The target is a PadR family transcriptional regulator from an unclassified Bacillota bacterium, possibly just one domain of the protein.

Target sequence: MEERFLQQLKKGVLELLVLQTICRGPTYGYELIAQLGSRSGGLFTLREGTLYPILYRLEDDGLIEAVWQQETGRAAPRKIYSATEKGREENERRLGLWAGFRTAVDHFCGEDAGHE

The starting design is a 94-residue minibinder: SNKGSYLAKKIVSEIVFGMLDKAEEESKELLVDLYAGFVNGFLEPDEDYEITEEEAKFLAEYFAKDAVELLKDIDPEFAKEFEKRARKIIKKAQ

The predicted pose of the binder on its target:
């Protein structure tokens, strides 16, 4: 069981990382989980069920869209997510906000935040 | 910890299992596969991320939406009944 403080920090940025990852290219739930885990050095090790509310919210907001892709040996097709134009714009906006937030927090805490 | 995840599984299970015996084989196979994929994500609790009651209902709504979209191509009449039942169950869920 993770420390509550770290859990809250991860929760605050998870949707940012999900949108950013989908903006890198079309993907589906299992692959997205793998990317989150590998690209974060294991910090974000999630189950698909944890990801569902984020994916559905992004889709409902028009930031991502989905198509169904039939797979051999499966009754149900796979849902493939892609970023919309609105989603790519929002991704850039959120990443900018994050950069400013990170810099402000580092400055506040007295660490040198000279990331240039 | 598990409250929202349990609620999401409960709602989706009630929707699906309430309709399985009314489904023709192709619709049944689709629902079973969709259901298995949905609940597999909750087989091990994710103690680091708690799903709220509101999110659980949202998940169930979107599961039903996806299922209806796919069922329409197989059995439109069954898809209509599935949607009606899903809407009723989600409305009364707590």
């Amino acid at each position: 069981m993770e420390e509550r403080f770290l859990q809250q920090l991860k929760k605050g940025v998870l949707e940012l990382l999900v949108l950013q990852t989908i903006c890198r290219g079309p993907t589906y739930g299992y692959e997205l989980i793998a990317q989150l885990g590998s690209r974060s050095g294991g910090l974000f090790t999630l189950r698909e069920g944890t990801l569902y509310p984020i994916l559905y919210r992004l889709e409902d907001d028009g930031l991502i869209e989905a198509v169904w892709q039939q797979e051999t040996g499966r009754a149900a097709p796979r849902k493939i997510y892609s970023a919309t134009e609105k989603g790519r714009e929002e991704n850039e906006r959120r990443l900018g906000l994050w950069a400013g937030f990170r810099t402000a927090v580092d400055h506040f805490c007295g660490e040198d935040a000279g990331h240039e | 910890s598990n409250k929202g995840s349990y609620l999401a599984k409960k709602i989706v299970s009630e929707i699906v299992f309430g309709m399985l015996d009314k489904a023709e084989e192709e619709s049944k196979e689709l629902l079973v596969d969709l259901y298995a994929g949905f609940v597999n994500g909750f087989l091990e609790p994710d103690e680091d991320y708690e799903i709220t009651e509101e999110e659980a209902k949202f998940l169930a709504e979107y599961f039903a939406k996806d299922a209806v979209e796919l069922l329409k191509d197989i059995d439109p009449e069954f898809a209509k009944e599935f949607e009606k039942r899903a809407r009723k169950i989600i409305k009364k869920a707590q």

The site centers on the target's helix from E48 to D60, flanked by W68, K79 and the loop around A76 on one side and an N-terminal helix on the other. The binder meets it mainly with helices 2 and 3 and the loop between them. Every swap below is in the binder, and the starting design is the first running best. All structures and outcomes come from prediction, and none has been confirmed by experiment.

## Variant 1: E29K, L34M, F42L

Computationally, the binder carrying E29K, L34M and F42L binds comparably to the running best, so the swaps are not kept. All three sit in helix 2. Position 29 only grazes the target's A75 with either charge, and M34 lies more loosely against the target's A76 than leucine does. L42 keeps the phenylalanine's contact with the target's G49 but no longer reaches Y52, a loss this combination appears to tolerate.

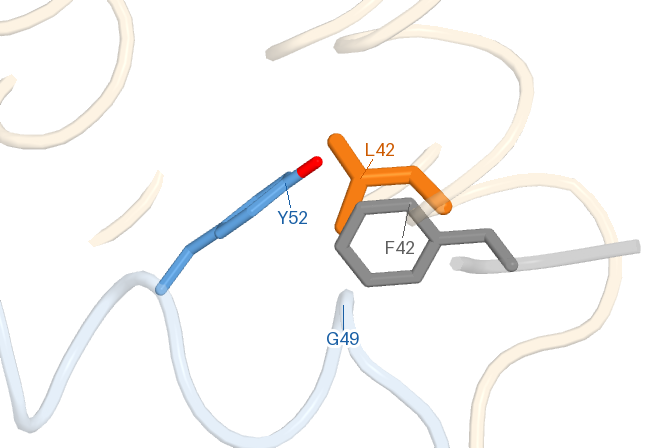
F42L beside the target's G49 and Y52, with the old side chain gray, the new one orange and target residues blue. Throughout, dashed lines are the polar contacts of just the one model drawn; the description keeps to bonds found in a majority of the models.

## Variant 2: F42L, Y62K

Applied together, F42L and Y62K are predicted to be strongly detrimental to binding. In the running best, F42 rests on the target's G49 and Y52, and Y62 in helix 3 lies against the target's Y56 and E59. The variant has no reliable pose. Removing two aromatic rings at once may cost too much packing, even though F42L is tolerated in variant 1.

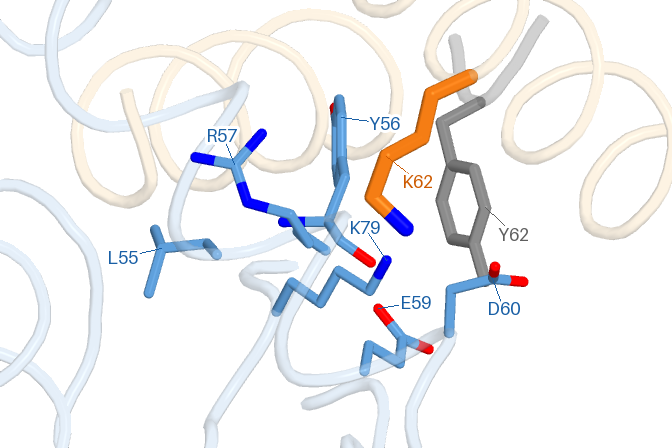
Y62K, overlaid on the earlier design's pose, near the target's Y56, E59 and D60.

## Variant 3: S5K, L59V

The pair S5K and L59V sharply weakens predicted affinity, and the model cannot place the binder with confidence. S5, in helix 1, has no consistent target contact here, while L59 in helix 3 covers the target's Y52 and P53. One swap adds a long, charged side chain and the other shortens a hydrophobic one, but their effects cannot be separated.

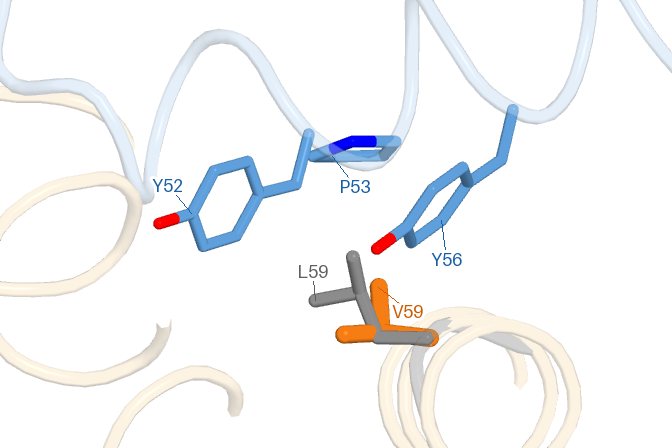
L59V, overlaid on the earlier design's pose, with the target's Y52, P53 and Y56.

## Variant 4: E55H, F58M

With E55H and F58M, modelled binding compares very unfavorably with the running best. In helix 3, E55 touches the target's P53 and forms a salt bridge with R57, while F58 lies across the target's Y56 and R57. Histidine lacks the negative charge and methionine the flat ring, and either loss could explain why no dependable pose emerges.

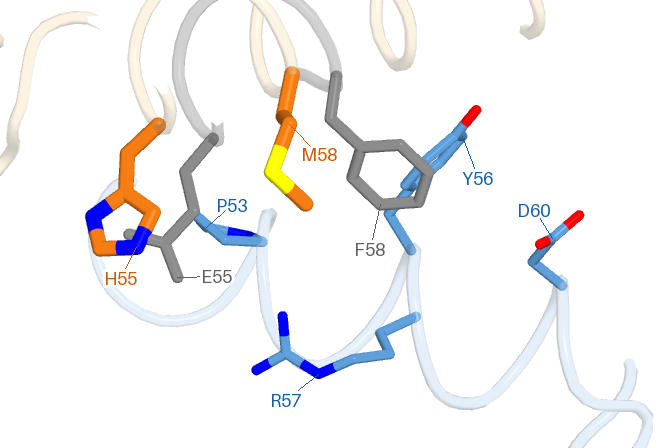
F58M and E55H with the target's P53, Y56, R57 and D60.

## Variant 5: L34M, K57I, R85K

Together, L34M, K57I and R85K are predicted to be beneficial, and this becomes the running best. M34 again only brushes the target's A76, and positions 57 (helix 3) and 85 (helix 4) have no regular target contact before or after. The binder's D66 even loses its packing against the target's K79. The contacts do not explain the gain.

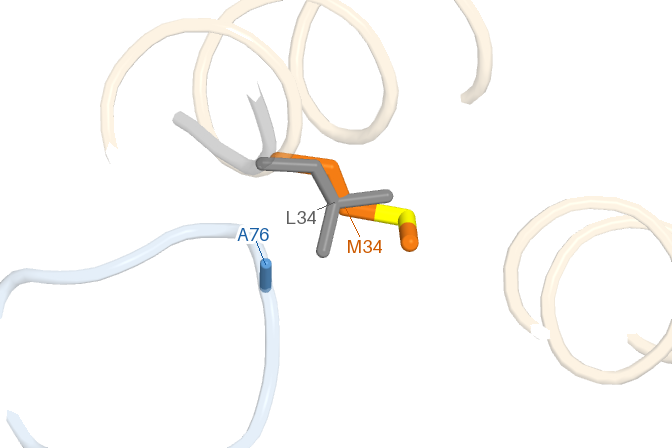
L34M next to the target's A76.

## Variant 6: D33N, Y62E

Combining D33N with Y62E greatly lowers predicted affinity and leaves the pose uncertain. In the running best, D33 in helix 2 forms a salt bridge with the target's R74 and hydrogen-bonds to the backbone of A75 and A76. Asparagine removes its charge. Glutamate at 62 replaces a ring with an acid near the target's acidic E59 and D60, so repulsion is a plausible contributor.

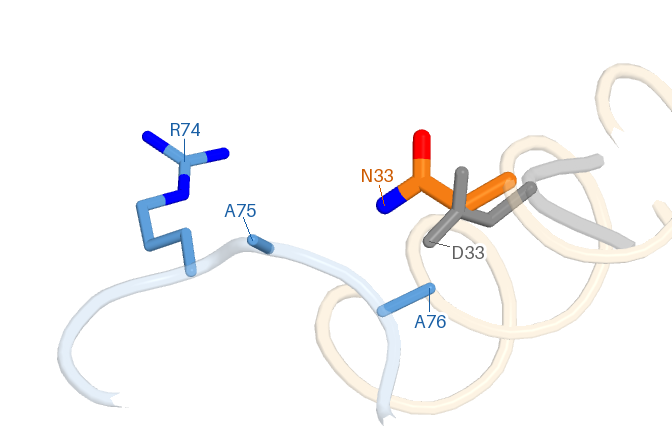
D33N beside the target's R74, A75 and A76.

## Variant 7: L30A, E55N

In the model, the binder carrying L30A and E55N binds far less favorably than the running best and has no settled pose. Alanine trims the helix 2 leucine that rests on the target's A76, and asparagine cannot form a salt bridge with the target's R57. As in variant 4, losing E55 accompanies a large drop, though again alongside another swap.

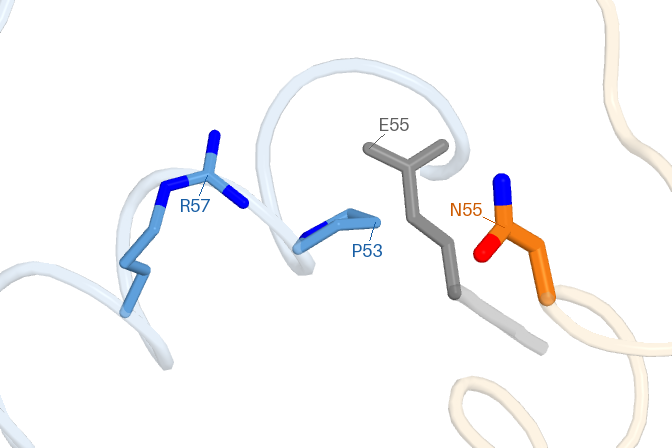
E55N with the target's P53 and R57.

## Variant 8: D33A, Y62K

Applied to this binder, D33A and Y62K are predicted to benefit binding, and both enter the running best. A33 gives up the aspartate's salt bridge and hydrogen bonds but still nestles against the target's A75 and A76. K62 keeps contact with the target's Y56 and adds a salt bridge to D60. Nearby, the binder's D66 gains packing and a hydrogen bond with the target's Y56, while the binder's E69 loses its hydrogen bond to the target's W68.

Lysine seems well suited to this patch, with a hydrocarbon stem for the ring and a positive tip for the acid. Yet Y62K is also part of the large drop in variant 2, so its value appears to depend on the accompanying swaps.

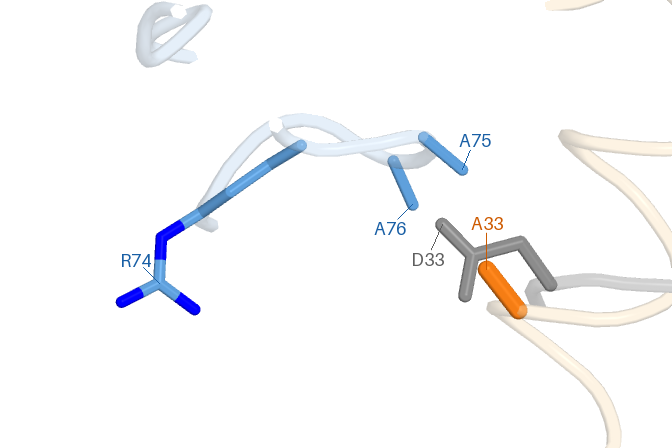
D33A beside the target's R74, A75 and A76.

## Variant 9: F42I, K62E

Swapping in F42I and K62E weakens predicted affinity severely, with no trustworthy pose. Isoleucine replaces the ring lying on the target's G49 and Y52 with a shorter, branched group. Glutamate reverses the charge that pairs with the target's D60, likely turning attraction into repulsion.

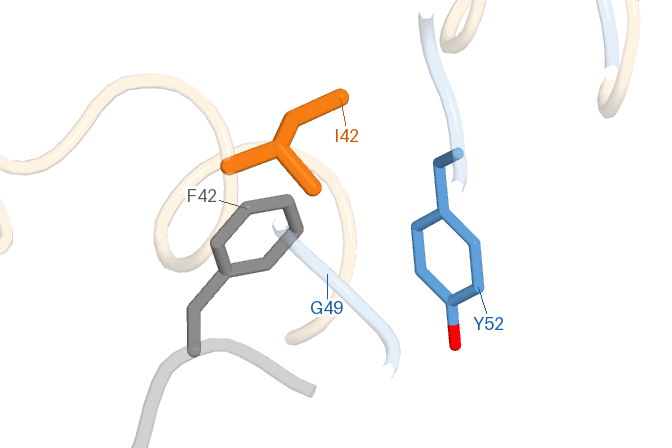
F42I, overlaid on the earlier design's pose, with the target's G49 and Y52.

## Variant 10: N40Q, E47D, K62R

Computationally, the binder carrying N40Q, E47D and K62R binds much less favorably than the running best. Positions 40 (helix 2) and 47 (the loop) stay clear of the target. R62 keeps the packing on the target's Y56, hydrogen-bonds to its backbone and forms salt bridges with both E59 and D60. However, it also approaches the target's positive K79, and the binder's D66 stops packing on the target's Y56. These costs may outweigh the added bonds, though the other swaps could also contribute.

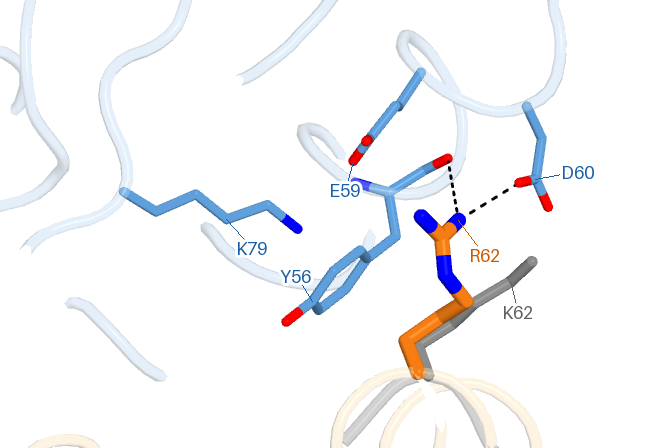
K62R among the target's Y56, E59, D60 and K79.

## Variant 11: E29F, A33L

E29F with A33L is predicted to be highly detrimental. F29 now lies against the target's R74, and L33 touches the target's A75 and A76 as alanine does. The binder's L30 shifts from the target's A76 to P77, and the binder's L70 loses its own contact with that proline. The added bulk seems to disturb how this target loop sits against the binder.

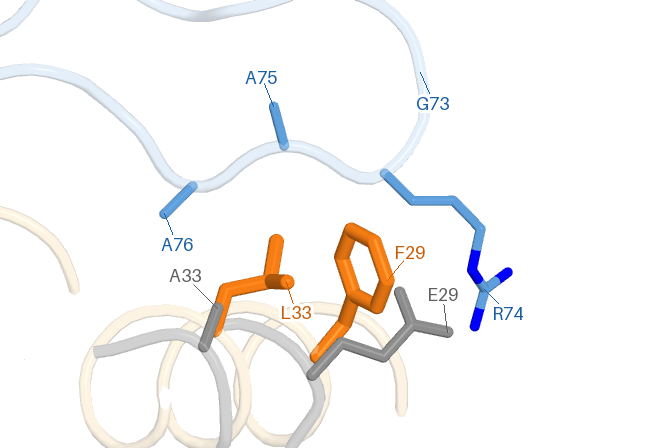
A33L and E29F along the target's loop from G73 to A76.

## Variant 12: N40P, G41K, L43M

The combination of N40P, G41K and L43M weakens predicted affinity. Positions 40 and 43 make no lasting target contact. K41, near the end of helix 2, keeps the glycine's backbone hydrogen bond to the target's G49 and adds contacts with E48 and Y52. Meanwhile the binder's F38 and F42 both lose the target's Y52, and the binder's D66 no longer packs on the target's Y56. The lysine may crowd the rings aside, or the proline may distort the helix.

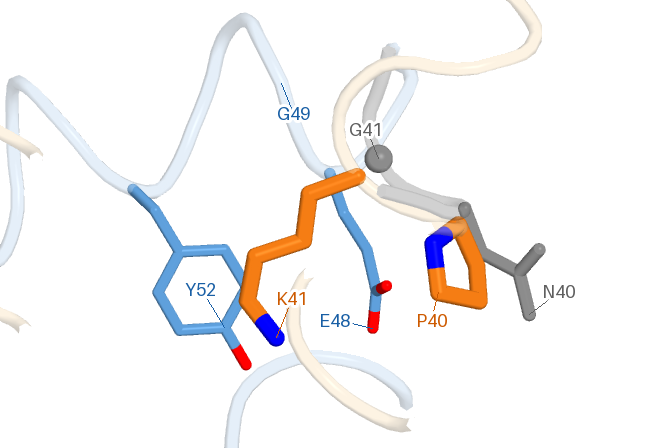
G41K and N40P near the target's E48, G49 and Y52.

## Variant 13: L59Y, K62V

Modelled binding with L59Y and K62V falls far below that of the running best, and the pose is unreliable. L59 sits among the target's Y52, P53 and Y56, where a tyrosine may be too large. Valine at 62 has neither the reach nor the charge to pair with the target's D60.

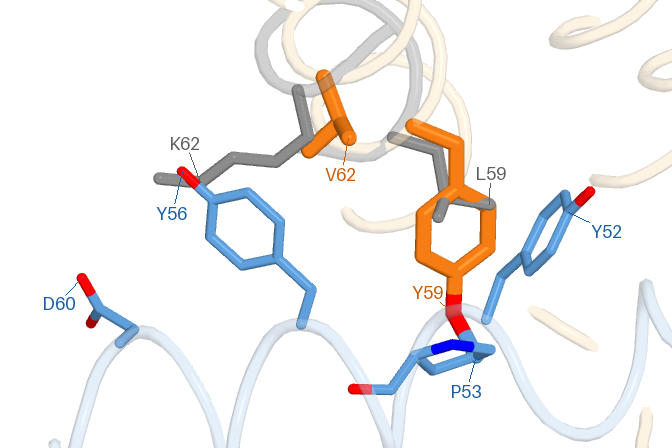
L59Y and K62V with the target's Y52, P53, Y56 and D60.

## Variant 14: E44A, K62L

Applied to this binder, E44A and K62L are predicted to harm binding greatly, leaving no well-defined pose. Each removes a salt bridge: the loop residue E44 pairs with the target's R47, and K62 with the target's D60. Leucine could still offer the target's Y56 a hydrophobic surface, but that is apparently not enough with both charges gone.

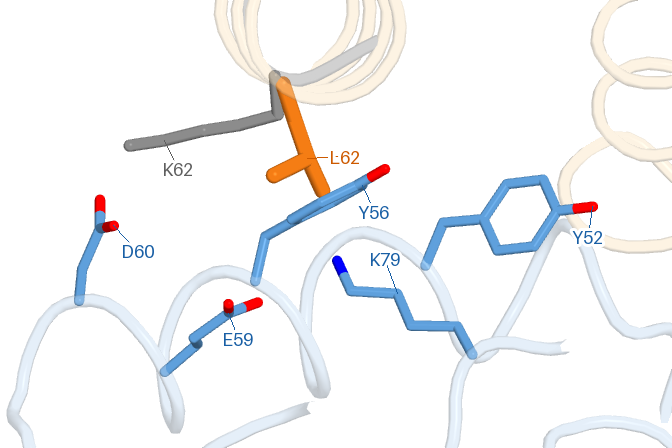
K62L, overlaid on the earlier design's pose, near the target's Y56, E59, D60 and K79.

## Variant 15: A33L, D66W

A33L plus D66W cuts predicted affinity steeply, and the binder's placement becomes doubtful. In helix 3, D66 hydrogen-bonds to the target's Y56, rests against Y56 and W68, and forms a salt bridge with K79. Tryptophan is much larger and cannot supply that charge. A33L also appears in variant 11, so crowding at the target's loop may contribute.

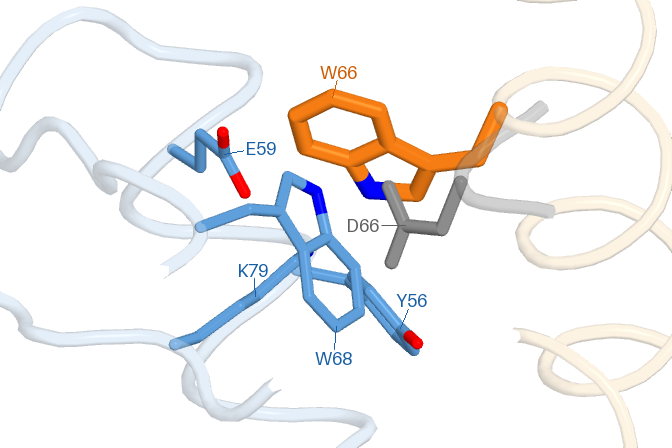
D66W among the target's Y56, E59, W68 and K79.

## Variant 16: Y49F, K62E

Computationally, the binder carrying Y49F and K62E fares far worse than the running best, with no credible pose. The loop residue Y49 lies against the target's K10, K11, L14, L46 and T50, and phenylalanine removes only its hydroxyl. The charge reversal beside the target's D60 is the likelier cause, since glutamate at 62 also accompanies large drops in variants 6 and 9.

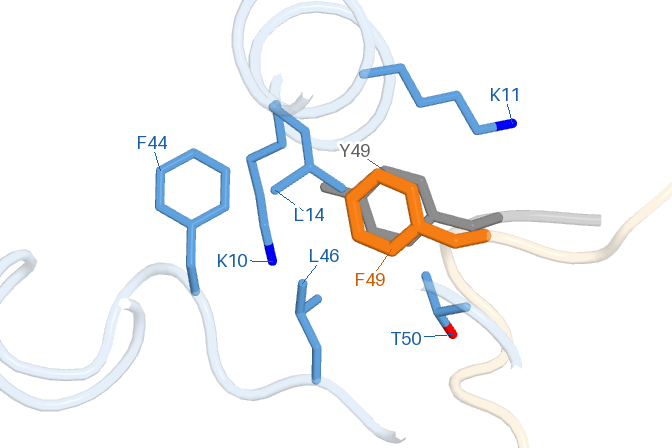
Y49F with the target's K10, K11, L14, F44, L46 and T50.

## Variant 17: F58W, L70M

Together, F58W and L70M are predicted to be detrimental. W58 covers the target's P53, Y56 and R57 just as phenylalanine does. M70, in helix 3, keeps the target's W68 but loses P77. The binder's M34 picks up the target's W68, while its L30 and A33 lose the target's A76 and A75, respectively. A looser hold on that loop may account for the decline.

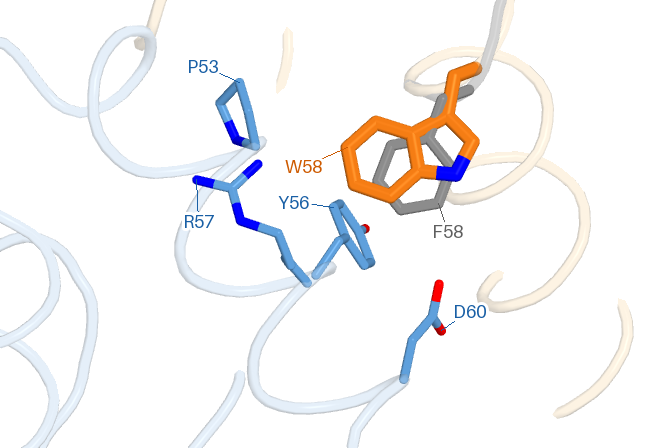
F58W against the target's P53, Y56, R57 and D60.

## Variant 18: L43R, L59V

The pair L43R and L59V improves predicted affinity and is carried into the running best. R43, in the loop, makes no persistent target contact, though the binder's nearby D46 now touches the target's R47. V59 retains the leucine's contacts with the target's Y52, P53 and Y56, so the smaller side chain appears sufficient. Neither swap can be credited alone, but the drop in variant 3 now looks attributable to S5K or to the earlier sequence context.

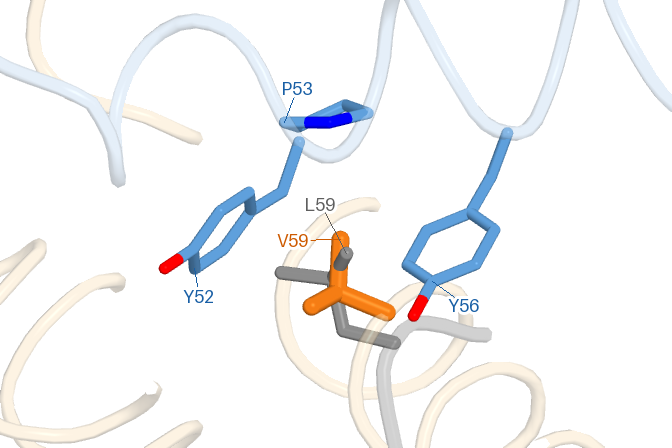
L59V with the target's Y52, P53 and Y56.

## Variant 19: L30Y, F58Q

With L30Y and F58Q, computed binding compares very unfavorably with the running best, and the pose shifts. Y30 leaves the target's A76 for P77 and a hydrogen bond with the target's Q70. Q58 hydrogen-bonds to the target's R57 and still touches Y56, but loses P53. The binder's A33, I51 and V59 lose the target's A76, P53 and Y56, respectively. The new polar bonds seem a poor trade for that packing.

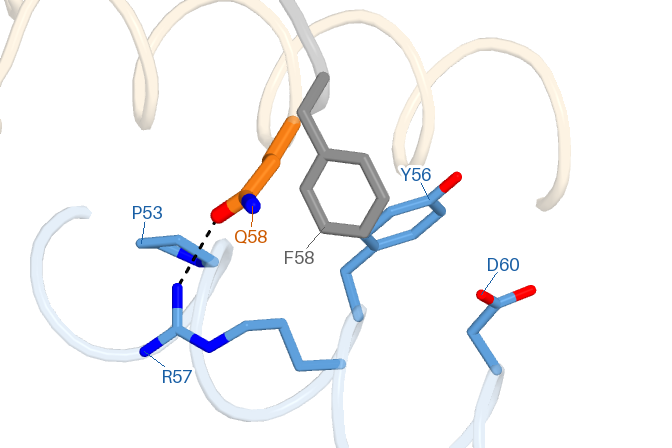
F58Q with the target's P53, Y56, R57 and D60.

## The final design

The overall best is variant 18, which carries D33A, L34M, L43R, K57I, L59V, Y62K and R85K. It is predicted to bind far better than the starting design, with a confidently modelled interface.

Final sequence: SNKGSYLAKKIVSEIVFGMLDKAEEESKELLVAMYAGFVNGFREPDEDYEITEEEAIFVAEKFAKDAVELLKDIDPEFAKEFEKKARKIIKKAQ

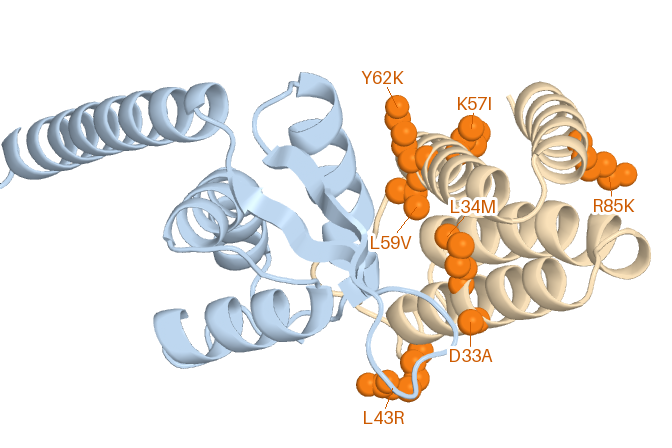
The final complex, with the target pale blue, the binder pale orange and side chains that differ from the start as orange spheres.

## What this target wants

Because the swaps come in groups, these preferences are inferences. The predictions favor a hydrophobic center over the target's G49, Y52, P53 and Y56, built from the binder's F38, F42 and F58 and an aliphatic residue at 59, valine in the best design. The binder's G41 bonds backbone to backbone with the target's G49, and its Y49 extends the packing to the target's K11 and L14.

Around that center, they favor matched charges: the binder's E55 for the target's R57, K62 for the target's D60, and D66 for the target's K79 and the hydroxyl of Y56. At the target's A75 to P77 loop, they favor alanine at binder position 33 and leucines at 30 and 70.

They disfavor an acid at binder position 62 most consistently, and arginine is no assured substitute for lysine there. Designs also fare worse with added bulk at 30, 33, 41, 59 or 66, or without phenylalanine at 58. Extra hydrogen bonds and salt bridges do not appear to pay when they come at the expense of existing packing.